The starting design was an antibody Fv modelled against a Nudix hydrolase domain-containing protein. All structures and binding outcomes described here were computed, not measured.

Target: MEKYKIVVKGLVKNEGKYAIVQRWYDDRIQDPYRWGFVDGQIEFGESPDKAVVRLIREQLGIDSVMDRVLYTWTYMVGDTFYIGICYECFALQTETILSEDLQKMMWVVPKQFAKHIDNEDIIHDLRMVMEF

Starting design: VH: DVQLQESGPSLVKPSQTLSLTCSVTGDSSTSKEWSWIRKFPGNRLEYMGYVGYDGNTDYNPSLKSRISITRDTSKNQYYLDLNSVTTEDTATYYCANYHYEYWGQGTLVTVSA VL: DIVLTQSPATLSVTPGNSVSLSCRASQSVELHLHWYQQKSHESPRLLIKFAQLRQSGIPSRFSGSGSGTDFTLSINSVETEDFGMYFCQQKFGYPWTFGGGTKLEIK

Co-folded model of the target and the binder:
Amino acid sequence: MEKYKIVVKGLVKNEGKYAIVQRWYDDRIQDPYRWGFVDGQIEFGESPDKAVVRLIREQLGIDSVMDRVLYTWTYMVGDTFYIGICYECFALQTETILSEDLQKMMWVVPKQFAKHIDNEDIIHDLRMVMEF
Amino acid sequence: DVQLQESGPSLVKPSQTLSLTCSVTGDSSTSKEWSWIRKFPGNRLEYMGYVGYDGNTDYNPSLKSRISITRDTSKNQYYLDLNSVTTEDTATYYCANYHYEYWGQGTLVTVSA
Amino acid sequence: DIVLTQSPATLSVTPGNSVSLSCRASQSVELHLHWYQQKSHESPRLLIKFAQLRQSGIPSRFSGSGSGTDFTLSINSVETEDFGMYFCQQKFGYPWTFGGGTKLEIK
């Protein structure tokens, strides 16, 4: 039987800046300590656009509004095919309360993405849809 | 900042194609998506369509097969073609970015015999 | 199509007084409701996005509220530069649509 999972990523925007996050090490996390964006799996039966808002609230403690899909991507982990959907969201507030699996977060302008995010796949995908 | 400028003929005859160009200059920092909007006499605004970063388009169903929005990314220009115009297409035409933060000045196009 | 009904069609106000403009959607648009100002011979200007977020550079006397189907744009202490047309727009369902507008004019 083919195995599929859906993940979402949220680029949370406030006044031209985006929230980036750094996760603690966990042997279930592929890229510990690296900077990236809020992400996670959808729940069974959950609309992906609602999932990204839920994950932002869970991880950053803020409400947000999903604005649009920026891009999709795919990858394999073992025999499971992952389909990712990246959303742009607008923050409704800026004071954050980080979930316990996050070490740090900061608000950065797009010109600073490549300075902090060393995952070349993320940077490549973002440059297909925005200038920086 | 970003500046948008519409250009094209101000008078078009019925049944012809209305063709406009939106030229984008300045800092376009994050946006690669642009829309066309028109304002009819009587202050009614209508979304016409947009073209995305990858060239995909979305068009208002009211314009169906009459509308085409294309781009030339090397010139940072975006084009509107509206076929088979009638006097009901007389309006001021605007281009804007995806979030409608930046608008062109608008160009009045009159459709008249 | 999602219909946006703005009321009143015309609102006369003495500068210094406060006003509220209504936008009602024919179905829920959640928070995907935006407000624009257009003065004579000018292009539209974004005032409020997502029902409540003031666009950069917009004076604090402008504020937005509501969700779902009922939305309000408030202008506290109207200034002479505020006269003109005000439009709401939804970006929840395709095609995106605008309301018919409210004209704010001097009393």

Binder residues carry the prefix H: (heavy) or L: (light) and are numbered sequentially along each chain; target residues have no prefix.

CDR-H1 lay against the target's C-terminal end, where H:S29 made a backbone hydrogen bond with E131, and H:K32 formed a salt bridge with E131 and bonded to the R127 backbone. Nearby, H:Y53 rested on V129. H:E33 paired with R68, H:Y98 packed against that arginine, and H:H99 hydrogen-bonded to D67. The light chain covered a largely hydrophobic patch comprising V65, F90 and L92.

## Step 1

Bearing H:S29D + H:E33D, the binder was predicted to bind far less strongly than the starting design. H:D33 preserved the R68 salt bridge, but H:D29 lost the backbone bond to E131. Repulsion between the new aspartate and that glutamate may have contributed.

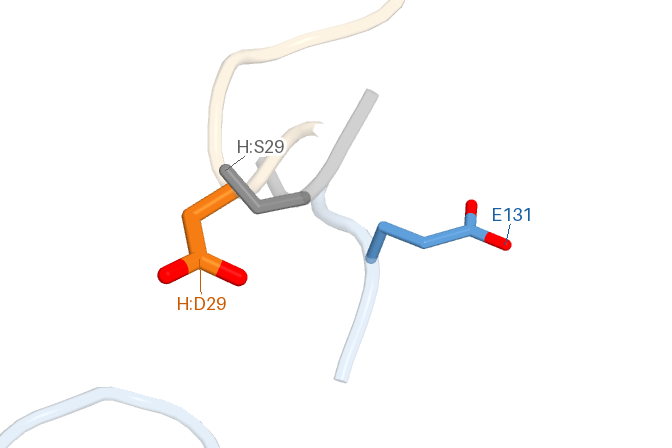
H:S29D near E131, with the old side chain gray, the new one orange and the target blue. In every panel, a dashed line is a polar contact in that particular model; a bond that most other predictions lack is treated as absent in the text.

## Step 2

The H:Y53N + L:L53M variant was expected to bind much less tightly than the starting design. The new residues still met V129 and L92, respectively, but the pose shifted. A small, polar asparagine may have replaced the aromatic ring poorly against valine.

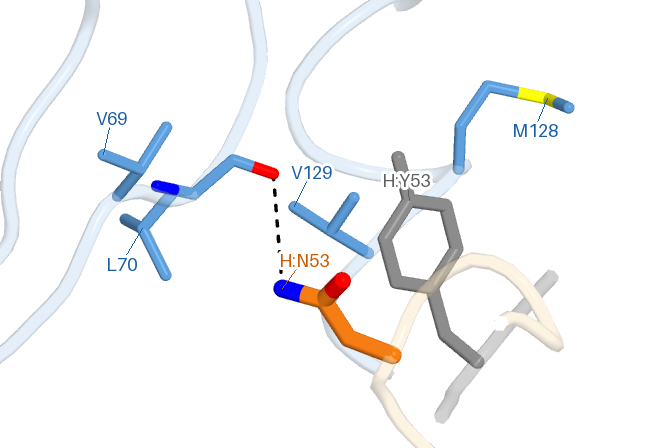
H:Y53N with V69, L70, M128 and V129.

## Step 3

Predicted affinity after H:S31W + H:D54N stood above that of the starting design, and both replacements were carried forward. H:S31 had made no stable contact, whereas tryptophan packed against L70, E88, V129 and M130 and hydrogen-bonded to Y18. The E131 backbone bond passed from H:S29 to H:T30, and H:K32 lost its R127 bond. Burial of the large indole was the likeliest benefit, although H:D54N, which removed a charge without contacting the target, may have contributed.

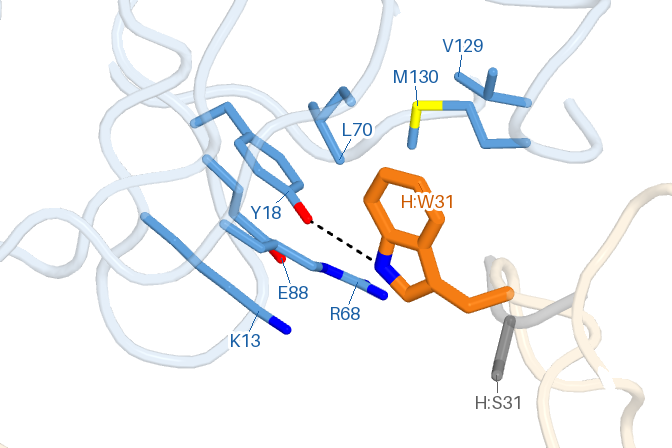
H:S31W with Y18, L70, E88, V129 and M130.

## Step 4

The H:W34Y + H:G52K + L:V29I + L:K91R change seemed to help predicted binding, and all four replacements joined the best design so far. None of these positions contacted the target consistently, before or after. However, H:W31 gained packing against Y18, and H:K32 exchanged its E131 salt bridge for hydrogen bonds to the R127 and V129 backbones, suggesting an indirect adjustment of CDR-H1.

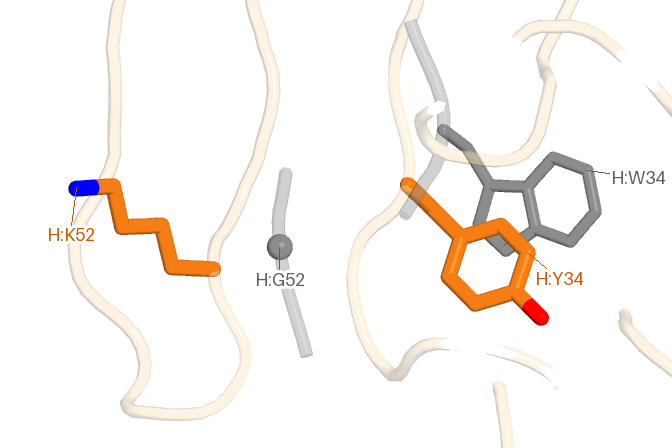
H:W34Y + H:G52K, with no target residue close enough to be drawn.

## Step 5

With H:Y98F + L:L31V, the binder was predicted to bind far less strongly than the best design so far. The new residues kept their respective contacts with R68 and V65, but H:K32 lost its hold on V129 and H:H99 lost a hydrogen bond to E88. Removing the tyrosine hydroxyl or shortening the leucine may have disturbed the wider interface.

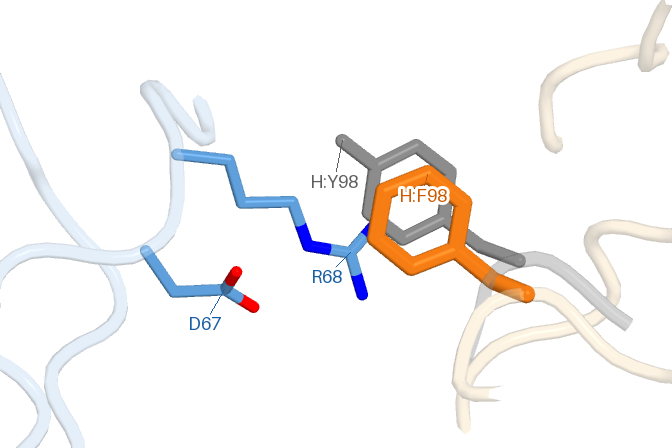
H:Y98F beside D67 and R68.

## Step 6

The H:S29R + H:Y98F variant was expected to bind less tightly than the best design so far. H:S29 had rested on P110, whereas arginine only grazed E131. H:F98 still met R68, but H:K32 again lost its V129 contacts. This recurrence suggested a role for the tyrosine hydroxyl, without isolating it.

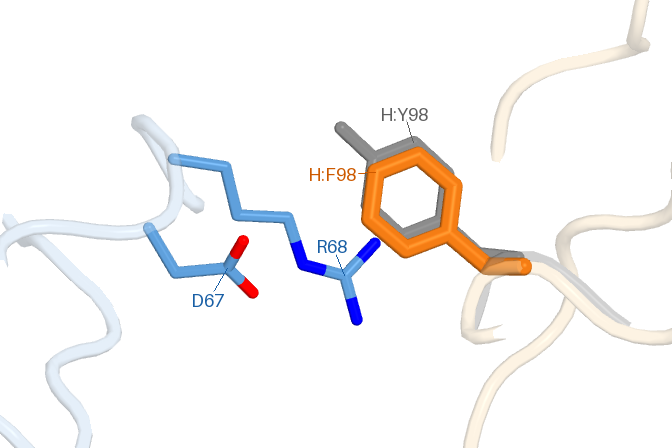
H:Y98F with target residues D67 and R68.

## Step 7

Computed affinity after H:Y98R + L:L31F stood far below that of the best design so far. H:R98 formed a salt bridge with D67 but placed a positive charge beside R68, where tyrosine had packed. L:F31 maintained contact with V65, while CDR-H1 lost hydrogen bonds to E131 and R127. Repulsion and lost aromatic packing plausibly outweighed the new ion pair.

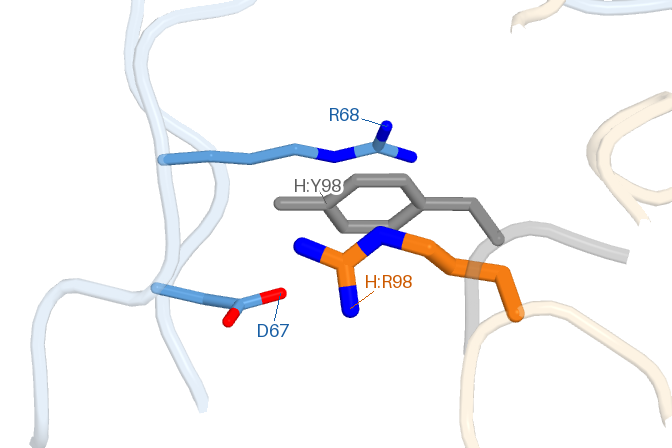
H:Y98R beside D67 and R68.

## Step 8

The H:K32Y + H:Y98L change seemed to hurt predicted binding severely. It removed both the lysine that lay along V129, M130 and E131 and the ring against R68. The variant could not be placed reliably, so its contacts offered no explanation.

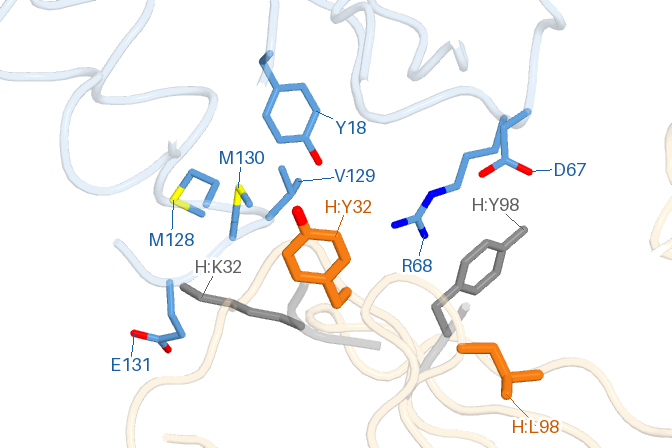
H:K32Y + H:Y98L laid onto the earlier pose, with D67, R68, V129, M130 and E131.

## Step 9

Bearing H:T30I + L:F50L, the binder was predicted to bind far less strongly than the best design so far. H:I30 kept the E131 backbone bond and added packing against Y18, P110 and M130. L:L50 retained V65 and F90 but no longer reached D67. Losing the broad phenyl ring may have been costly, though the isoleucine could also have been unfavorable.

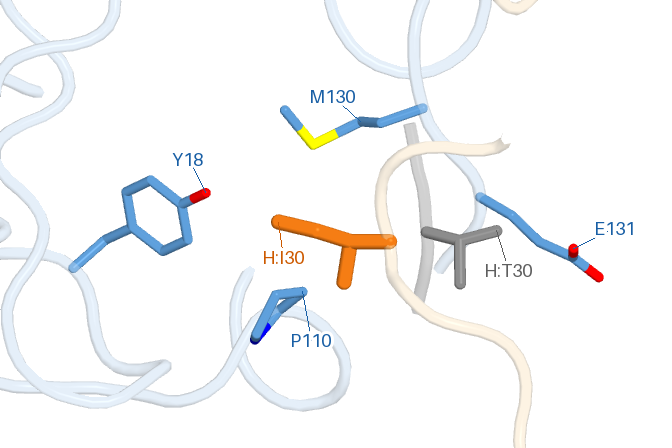
H:T30I with Y18, P110, M130 and E131.

## Step 10

The H:D27Y + H:W31M + H:K32L + L:Q52W variant was expected to bind much less tightly than the best design so far. H:M31 preserved some hydrophobic packing but lacked tryptophan's hydrogen bonds to Y18 and E88, and H:L32 lost the bonds to R127 and V129. The H:D27 salt bridge with K111 and the L:Q52 contact with L92 also disappeared. Any of these losses could have mattered.

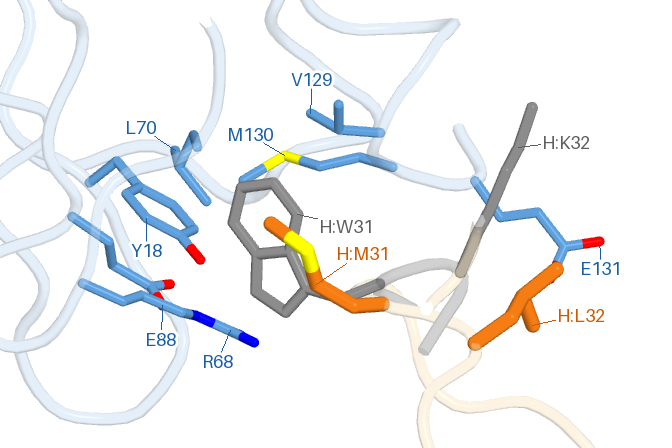
H:W31M + H:K32L with Y18, L70, E88, V129, M130 and E131.

## Step 11

Predicted affinity after H:E33D + L:Y94G stood above that of the best design so far, and both replacements were kept. The shorter acid retained the R68 salt bridge, while neither L:Y94 nor L:G94 made a lasting target contact. H:Y53 gained packing against M128, and H:H99 settled against E88 while losing its D67 bond. Since H:E33D had also appeared in step 1, the opposite outcomes probably reflected its partner replacements or the changed background.

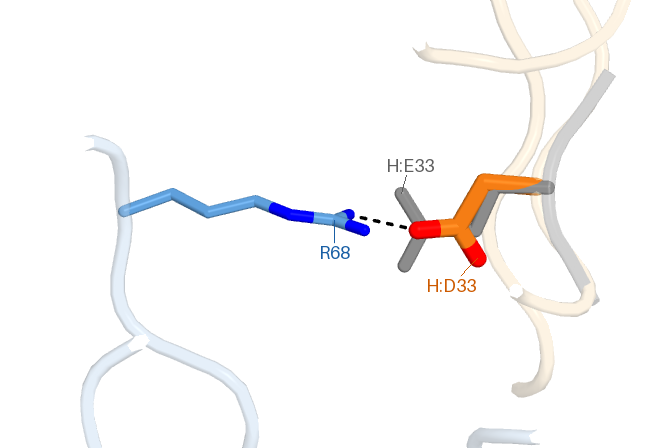
H:E33D beside R68.

## Step 12

The H:S29L + H:Y53I + L:Q52Y + L:L53T change seemed to hurt modelled binding greatly. H:L29 left P110, H:I53 traded M128 for E131, and L:T53 met F90 instead of L92, which L:Y52 still touched. H:K32 lost its bonds to R127 and V129, and new contacts by H:T30 and H:H99 apparently did not compensate.

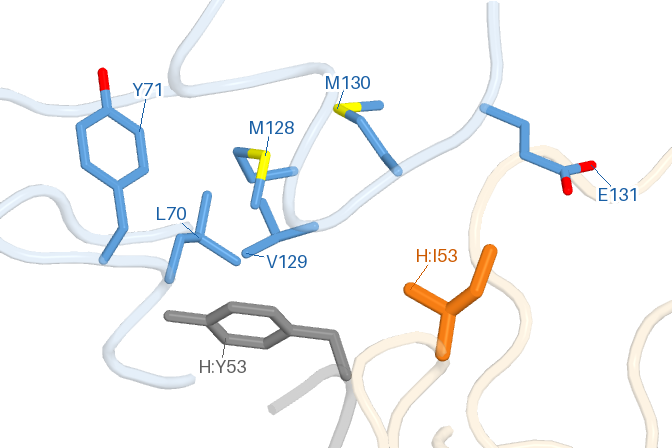
H:Y53I with M128, V129, M130 and E131.

## Step 13

With H:D33N + H:Y53F, the binder was predicted to bind far less strongly than the best design so far. Neutral H:N33 could not form the R68 salt bridge, H:F53 no longer lay against M128 and V129, and H:W31 lost its E88 contacts. Both replacements nearly preserved shape, implicating the charge, the hydroxyl or both.

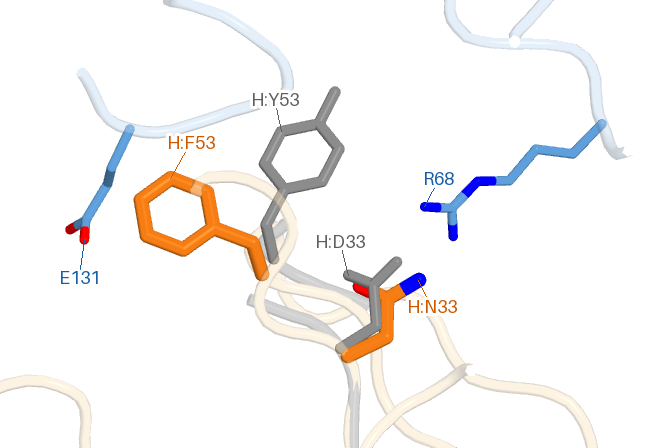
H:D33N + H:Y53F with R68 and E131, the old binder laid onto the new pose.

## Step 14

The H:D27T + H:Y53R + L:L31F + L:F50L variant was expected to bind much less tightly than the best design so far. No reliable pose emerged to explain this. H:D27 and L:L31 had been marginal contacts, so removing the H:Y53 and L:F50 rings from their hydrophobic patches was the more plausible cause.

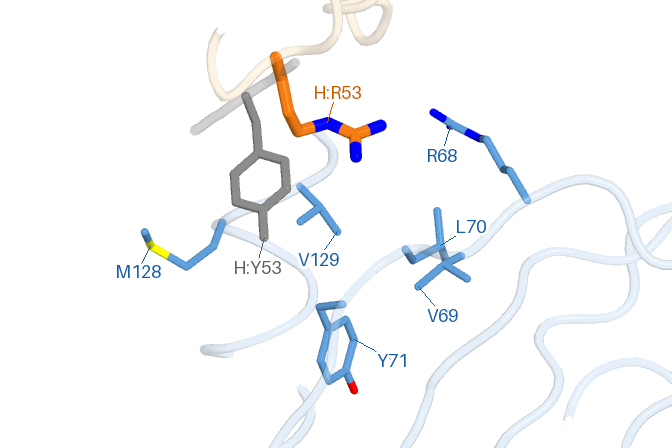
H:Y53R with R68, L70, Y71, M128 and V129.

## Step 15

Computed affinity after H:D33T + H:E101W + L:L31N + L:Q52A stood far below that of the best design so far. The replacements removed the acids paired with R68 and K13 and altered the side chains near L92. Lost charge pairing was a possible cause, but the pose was too uncertain to assign new contacts.

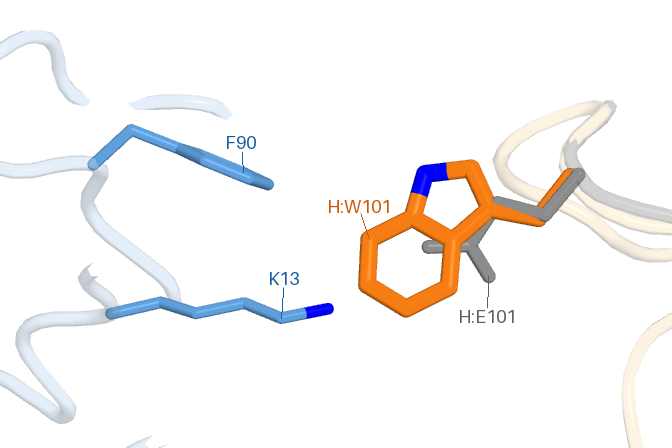
H:E101W laid onto the earlier pose, with K13 and F90.

## Step 16

The H:S29G + L:L31V change seemed to leave predicted binding about level with the best design so far, and was not kept. H:G29 exchanged P110 packing for a backbone bond to E131, and L:V31 met V65 where leucine had only brushed L92. These gains may have been offset as H:D27 approached the like-charged E131 and L:Q52 left L92.

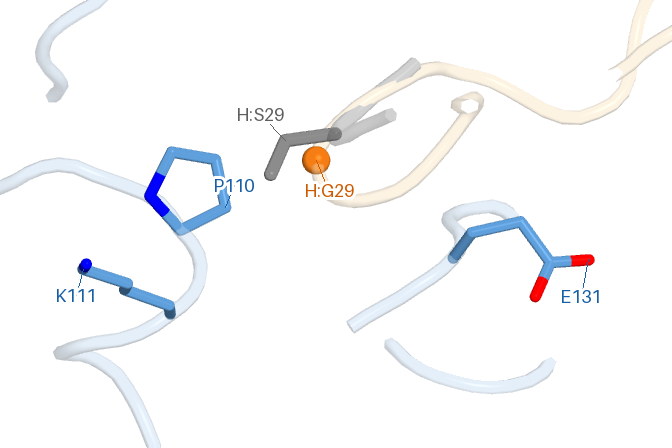
H:S29G with P110, K111 and E131.

## Final design

The best design overall came from step 11 and was predicted to bind far more strongly than the start, with a confidently modelled interface. It carried H:S31W + H:E33D + H:W34Y + H:G52K + H:D54N + L:V29I + L:K91R + L:Y94G.

Final design: VH: DVQLQESGPSLVKPSQTLSLTCSVTGDSSTWKDYSWIRKFPGNRLEYMGYVKYNGNTDYNPSLKSRISITRDTSKNQYYLDLNSVTTEDTATYYCANYHYEYWGQGTLVTVSA VL: DIVLTQSPATLSVTPGNSVSLSCRASQSIELHLHWYQQKSHESPRLLIKFAQLRQSGIPSRFSGSGSGTDFTLSINSVETEDFGMYFCQQRFGGPWTFGGGTKLEIK

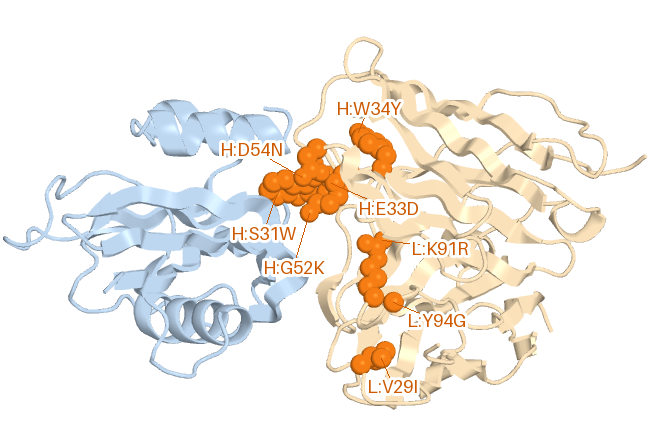
The final complex, with the target pale blue, the binder pale orange and side chains differing from the start as orange spheres.

The predictions favored an interface centered on CDR-H1: tryptophan at H:31 against Y18, L70, E88, V129 and M130, lysine at H:32 bonding to the target's C-terminal backbone, and an acid at H:33 facing R68. Around this core they favored tyrosines at H:53 and H:98, and phenylalanine at L:50 across V65, D67 and F90. H:H99 and H:E101 supplied polar partners for E88 and K13, while L:Q52 and L:L53 covered L92.

Because replacements were always combined, these individual preferences remained inferences. The changes to avoid, by the same predictions, were charged residues at H:29, a positive charge beside R68, neutralizing H:33, and removing the interface's aromatic rings or even its tyrosine hydroxyls.